# Shaping a minibinder against a DUF309 protein

We begin with a 66-residue minibinder that lays three helices against a mostly helical surface of its target, a DUF309 domain-containing protein from an unclassified Anderseniella.

The target: MPDISLPSRAHVPGSGSVPDLVPLERAKDLTPAVTQAAEWQENVPYLYGHDLLQAGYYWEAHEVWEAVWLATPANGPERLLLQALIQNANARLKSGMQRENAAARLYTRVEELRIDLVARLGGQIETYMGVEIGNSHMHYIA

The starting design: MSYSLSDFKSVAEIRSFLRQSMYNNADKYAKRRGMSEESAKQFFDNFLDEADDQEITDLFDFQFGD

In silico complex, binder last:
Amino acid sequence: MPDISLPSRAHVPGSGSVPDLVPLERAKDLTPAVTQAAEWQENVPYLYGHDLLQAGYYWEAHEVWEAVWLATPANGPERLLLQALIQNANARLKSGMQRENAAARLYTRVEELRIDLVARLGGQIETYMGVEIGNSHMHYIA
Amino acid sequence: MSYSLSDFKSVAEIRSFLRQSMYNNADKYAKRRGMSEESAKQFFDNFLDEADDQEITDLFDFQFGD
């Protein structure tokens, strides 16, 4: 597994700066043909998105996870998880941009997606693809 | 040029806007995935056609959201 470094700086849309796309493109090039939950620990762009989110690279996490999301099976629980993760990254981005009404709307959407995901998995599940989904924080535990 | 959901009269208009946006990137996607550009566009059409109105709104928020 190649190590992919964090970008040189976190991008904020509308800031006038050009995002550092090289590490993102490298991660997205490693997207599996299908995003399957059983293979999450070997899904490089999926894991990199969590590294990006934890380091405060919210726009970048959304960009990388979009590639993973497009490869999810139709009607699969993987798609619901990726939707929730992407919208959570977007909410954090909006909050950092002082757009708190937008952030609040997106966090509400994340909670709706989380509830749907838990139901899709038959309820009673606490963790999916390394994410705590039994509560609204959706913390990545790996 | 920035966009918001209020710029559109319907989810159908948003779906059409997203189709054009995804088509503009179809060659890059096709190269990454090892498929023809035509196959990438067909994949995007299927993805967008299968998506419900909320998923379309989520995709717009991913790409262009205010």

All structures and binding effects here are computed, and none comes from experiment.

In the binder's first helix, K28 and R32 face an acidic patch formed by target E25 and D29, while R33 reaches a neighbouring loop. The second helix rests F43 and F47 against target L70. The third sets F62 among target W69, Q83, I86 and Q87, and nearby binder aspartates pair with target arginines. We compare each variant with the incumbent, the best design so far, from which it is made.

## R33->Y

Binder R33 hydrogen-bonds to the backbone of target T31, P32 and A33. With tyrosine here, the variant ranks lower. No reliable pose emerges, but a single hydroxyl is probably a poor substitute for arginine's several hydrogen-bond donors.

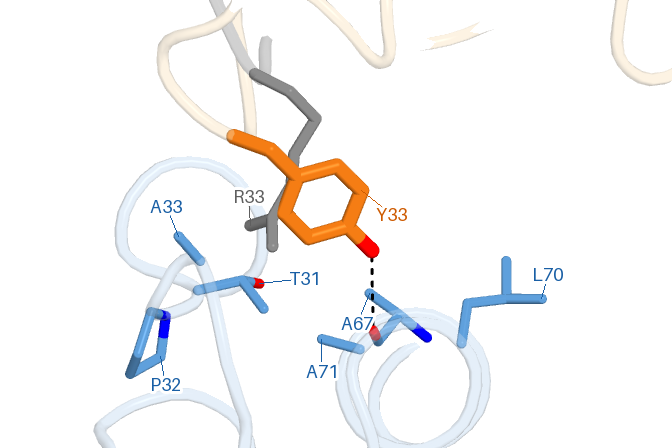
R33->Y near target T31, P32 and A33, with the old side chain gray, the new one orange and target residues blue. Dashes in these pictures mark polar contacts in a single prediction; a bond that most other predictions lack is treated as absent in the text.

## F62->N/G65->D

Binder F62 nestles against target W69, Q83, I86 and Q87, while G65 grazes target K94. Putting in asparagine and aspartate leaves predicted affinity about level, and the incumbent stays. N62 keeps target I86 and hydrogen-bonds to N90; D65 gains a backbone hydrogen bond with target K94 and a salt bridge to R105. New polar contacts may offset lost packing.

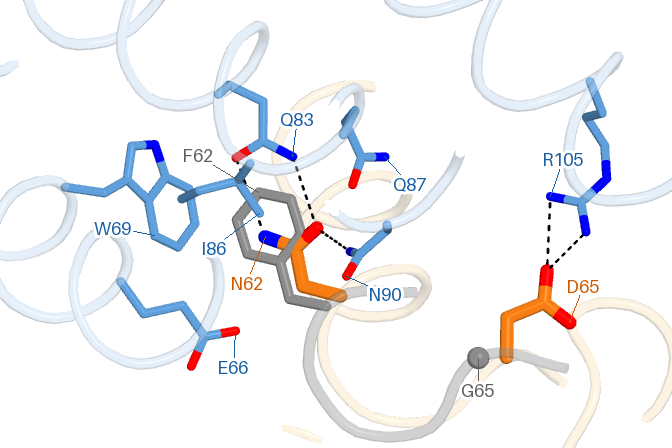
F62->N/G65->D with target W69, I86, N90 and R105.

## R33->M/D61->E

Binder R33 holds the target loop, and D61 pairs with target R105. Changing them to methionine and glutamate is predicted to destabilize the complex greatly. The pose is uncertain. Methionine's side chain cannot donate hydrogen bonds, a plausible cause, though the longer acid may contribute.

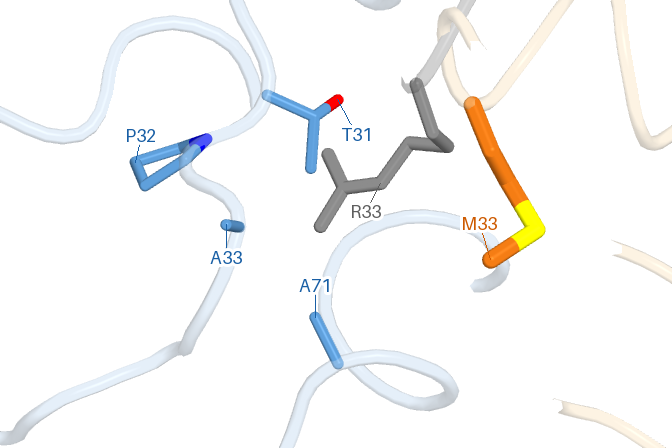
R33->M beside target T31, P32 and A33.

## Y29->F/D66->Y

Binder Y29 only brushes target L70, whereas D66 forms a salt bridge with target R99. This variant is predicted to bind worse. It cannot be placed reliably, so we can only suspect the missing charge pair over the missing hydroxyl.

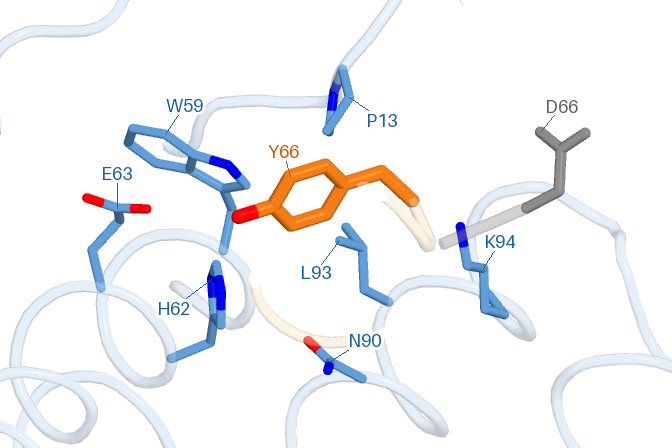
D66->Y, overlaid on the earlier pose, near target H62, L93 and K94.

## T57->E/F62->W

Binder T57 has no lasting target contact, and F62 occupies the site beside target W69 and I86. With glutamate and tryptophan, predicted affinity rises, and both edits enter the incumbent. W62 keeps the old contacts, adds packing against target H62 and hydrogen-bonds to E66. Its larger ring and NH donor are the likely reason, since E57 stays unengaged, although this variant does not separate the edits.

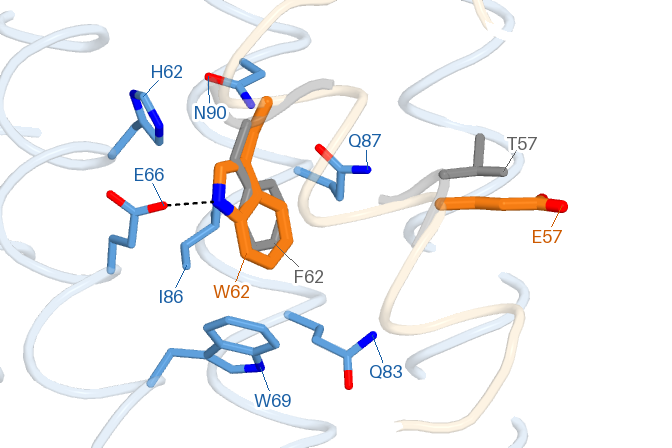
T57->E/F62->W with target H62, E66, W69 and I86.

## K28->Y/R32->Y/R33->Q/W62->Y

Binder K28 and R32 pair with the target's acidic patch, R33 holds the loop, and W62 bonds to target E66. Replacing all four gives a variant that ranks far lower. No dependable pose remains. Stripping positive charge from the first helix probably hurts, but we cannot separate that from losing tryptophan.

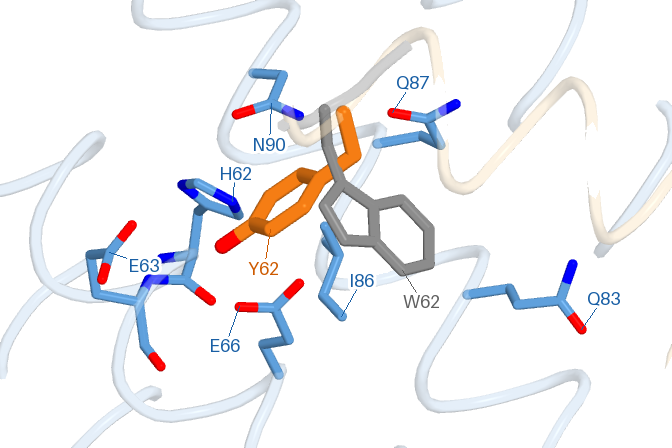
W62->Y, superimposed on the earlier pose, among target H62, E66 and I86.

## W62->Q

Binder W62 spans the site from target H62 to Q87. Glutamine in its place is expected to reduce affinity. Q62 contacts only target E66 and I86, and binder D58 loses its hydrogen bonds to target Q83 and Q87. The ring seems both to fill the site and to steady its neighbours.

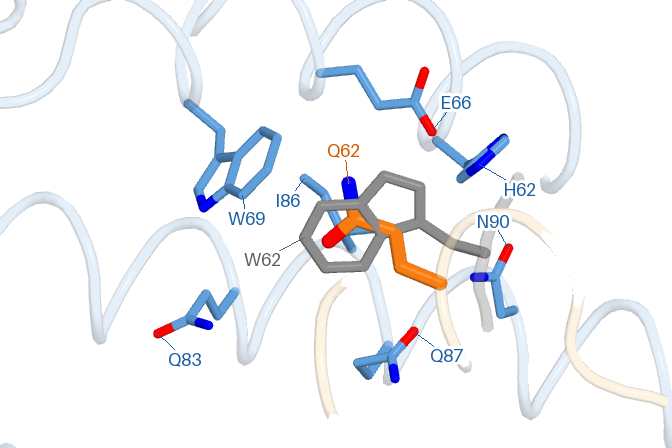
W62->Q with target E66, W69, Q83 and I86.

## Q54->F

Binder Q54 lies against target R109. When it becomes phenylalanine, predicted affinity falls steeply. The ring hardly reaches that arginine. A bulky hydrophobe may be ill suited to this polar spot, but the contacts do not explain so large a loss.

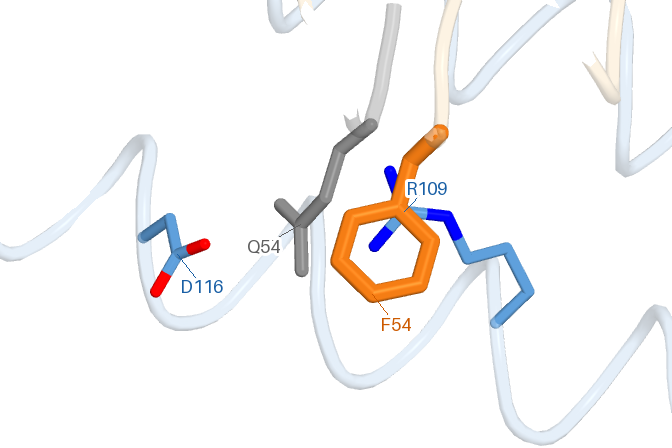
Q54->F near target R109 and D116.

## R32->E

Binder R32 forms salt bridges with target E25 and D29, despite the like charge of target K28 nearby. Swapping in glutamate is predicted to destabilize the complex severely. There is no trustworthy pose, but the natural inference is that attraction to the two acids turns into repulsion.

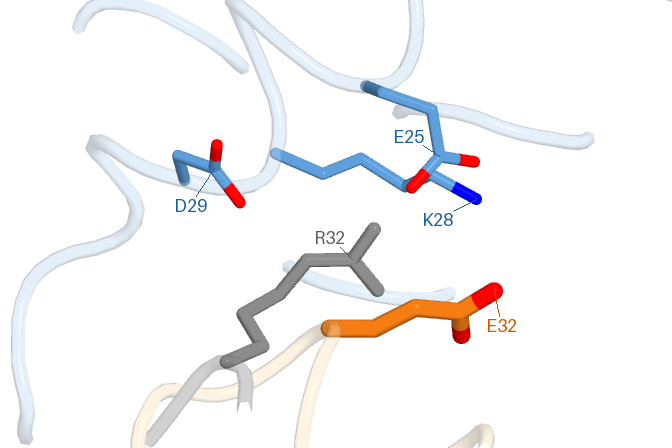
R32->E, placed on the earlier pose, facing target E25, K28 and D29.

## F43->L/F47->W/D61->R/W62->M

In the incumbent, F43 skims target L70, F47 covers target W69, L70 and R79, D61 grazes target Q87 and L106, and W62 fills its site. The variant is predicted to bind far worse. Its placement is unresolved. Reshaping three aromatic positions while reversing a charge offers several possible causes.

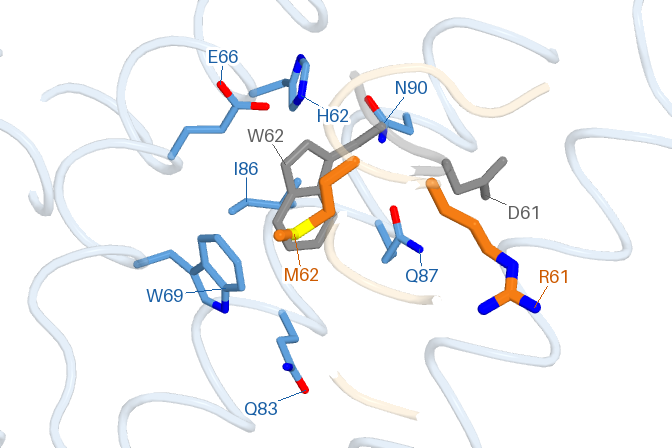
D61->R/W62->M with target E66, W69, I86 and Q87.

## F43->L/D58->W

Binder F43 lightly touches target L70, while D58 hydrogen-bonds to target Q83 and Q87 and pairs with R109. Leucine and tryptophan here are expected to reduce affinity sharply. No clear pose results. Losing the aspartate's polar network is a likely cause, though leucine may share the blame.

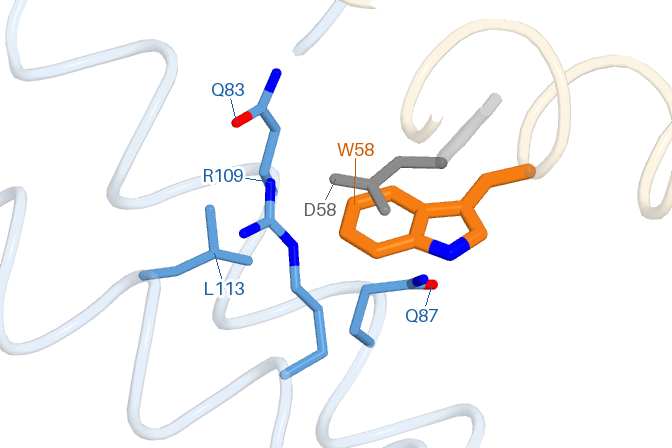
D58->W among target Q83, Q87, R109 and L113.

## Q63->R

Binder Q63 hydrogen-bonds to target E66. Arginine at this position is predicted to stabilize the complex, and we carry it forward. R63 lies against the same glutamate and forms a salt bridge, while binder D61 gains a hydrogen bond to target Q87. Giving the acid a charged partner probably explains the gain.

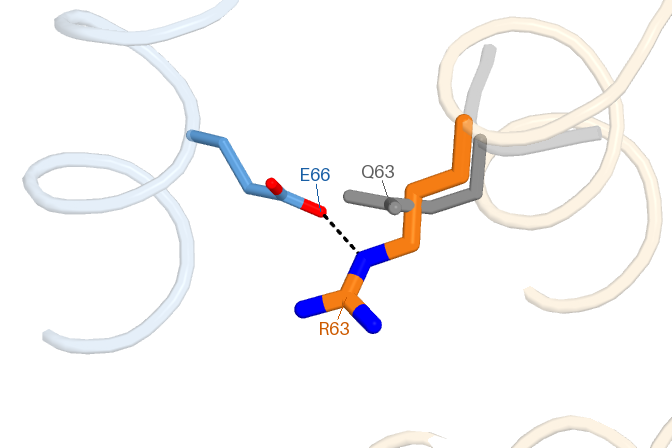
Q63->R beside target E66.

## E55->M

Binder E55 makes only glancing contact with target R79 and Q83. The methionine variant ranks lower. M55 settles against target W69 and Q83, and packing grows elsewhere, but binder D61 loses its bond to target Q87. A negative charge near target R79 may be worth more than the added packing.

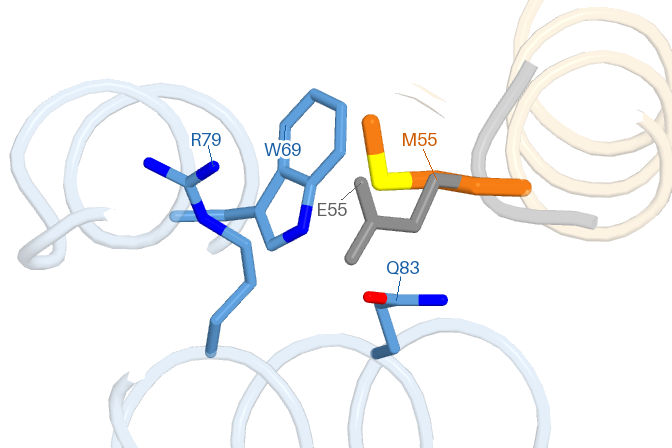
E55->M with target W69, R79 and Q83.

## K28->M/R32->Y/E50->D/D61->N

Binder K28 and R32 engage the acidic patch, E50 brushes target A74, and D61 bonds to target Q87 and R105. With all four edited, predicted affinity falls a long way. The pose is undetermined, but removing salt-bridging charges from two helices is a plausible explanation.

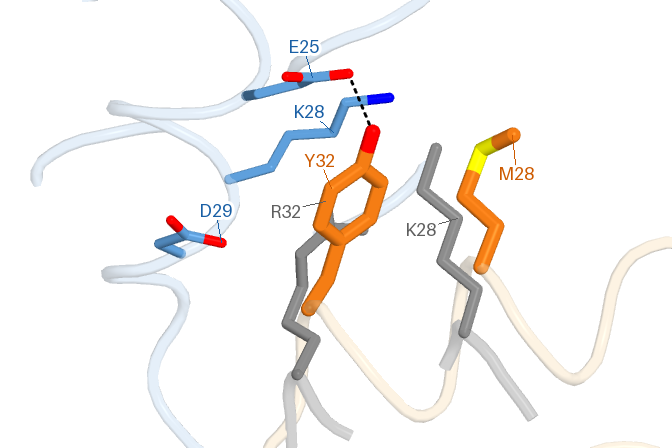
K28->M/R32->Y opposite target E25, K28 and D29.

## E55->M/D61->N

Binder E55 again starts near target R79 and Q83, with D61 bonded to target Q87 and R105. This pair of edits ranks far below the incumbent. M55 lies against target W69, R79 and Q83, while N61 merely grazes target N90. Since methionine alone costs less, the extra loss points to position 61, probably its salt bridge.

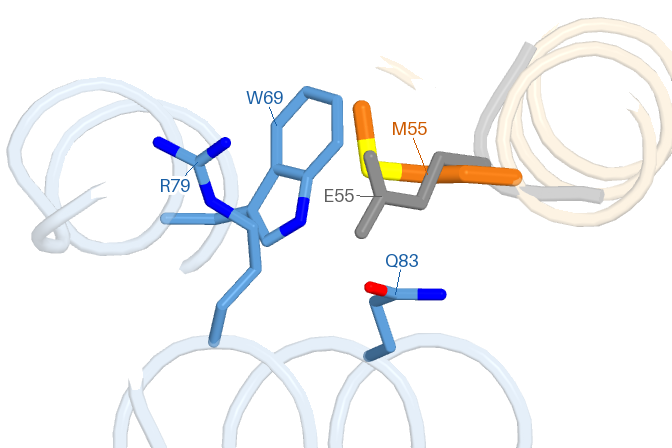
E55->M in the double variant, near target W69, R79 and Q83.

## D58->H

Binder D58 links target Q83, Q87 and R109. With histidine, the design is predicted to bind much worse. H58 simply leans on target R109; binder D61 loses its bonds to target Q87 and R105, and W62 its hydrogen bond to target E66. The small acid appears to position this whole stretch of helix.

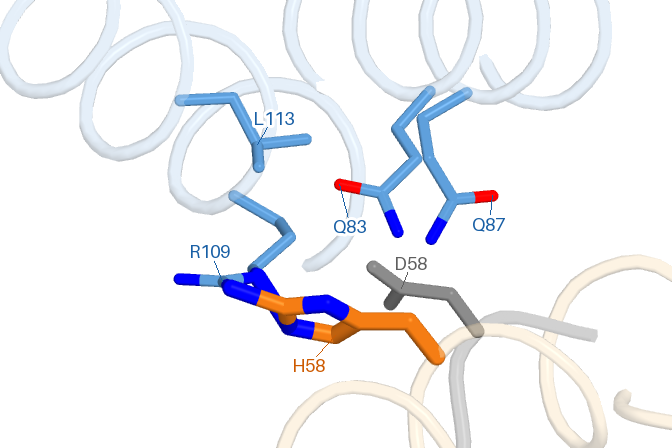
D58->H with target Q83, Q87 and R109.

## Q54->E/E55->G/L59->H/W62->V

Along the binder's third helix, Q54 meets target R109, E55 skims target R79 and Q83, and L59 and W62 both contact target W69. Together, these edits are expected to reduce affinity greatly. E54 gains a salt bridge to target R109 and H59 retains target W69, but G55 is unengaged and V62 loses target W69, Q83 and Q87. Binder D58 also loses its hydrogen bonds. An underfilled site and a helix loosened by glycine could both contribute.

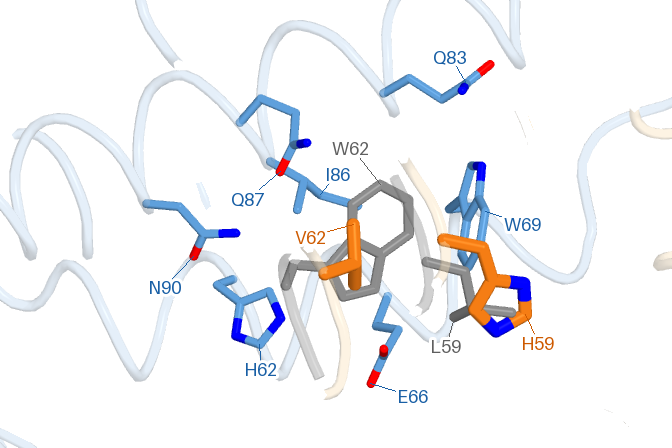
L59->H/W62->V with target E66, W69 and I86.

## K31->R/S39->A/F43->Y/Q54->S

Binder K31 and S39 have no persistent target contacts, F43 brushes target L70, and Q54 rests on target R109. The variant is predicted to bind better, so all four edits join the incumbent. Y43 hydrogen-bonds to the backbone of target L70, S54 scarcely touches target R109, and R31 and A39 remain unengaged. Binder E55 now lies against target R79. The tyrosine hydroxyl is an attractive explanation, but no variant isolates it.

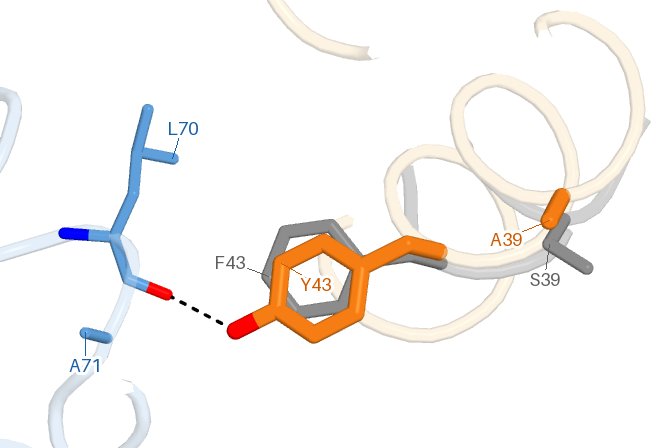
S39->A/F43->Y with target L70 and A71.

## R33->K/F47->M/E50->D/D66->Q

Binder R33 holds the target loop, F47 covers target W69, L70 and R79, E50 grazes target A74, and D66 pairs with target R99. After these edits, predicted affinity falls. K33 lacks the loop hydrogen bonds, D50 makes no lasting contact, Q66 has no salt bridge, and both M47 and binder E55 lose target R79. Several modest losses probably add up.

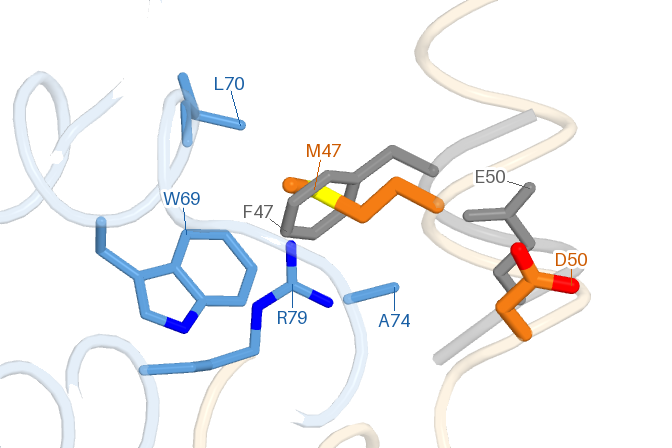
F47->M/E50->D near target W69, L70, A74 and R79.

## What this target wants

The best design carries K31->R/S39->A/F43->Y/Q54->S/T57->E/F62->W/Q63->R. It ranks far higher than the start, and its interface is predicted with confidence.

Its sequence: MSYSLSDFKSVAEIRSFLRQSMYNNADKYARRRGMSEEAAKQYFDNFLDEADDSEIEDLFDWRFGD

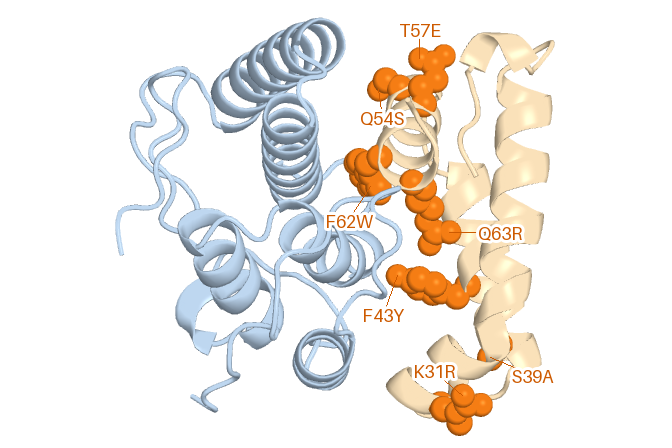
The final complex, with the target pale blue, the binder pale orange and side chains changed from the start as orange spheres.

In the binder's first helix, the predictions favor positive charge facing target E25 and D29, most clearly at position 32, and arginine at 33 for the target's loop backbone. In the second, they favor F47 against target W69, L70 and R79, and possibly a hydrogen-bonding tyrosine at 43, though both preferences rest on combined edits.

In the third helix, they favor tryptophan at 62 and arginine at 63, both engaging target E66. Binder acids at 55, 58 and 61 match target R79, R109 and R105, and, less certainly, one at 66 matches target R99. The edits to avoid are those that reverse or remove these charges, shrink the tryptophan, or put a bulky ring at binder position 54 or 58.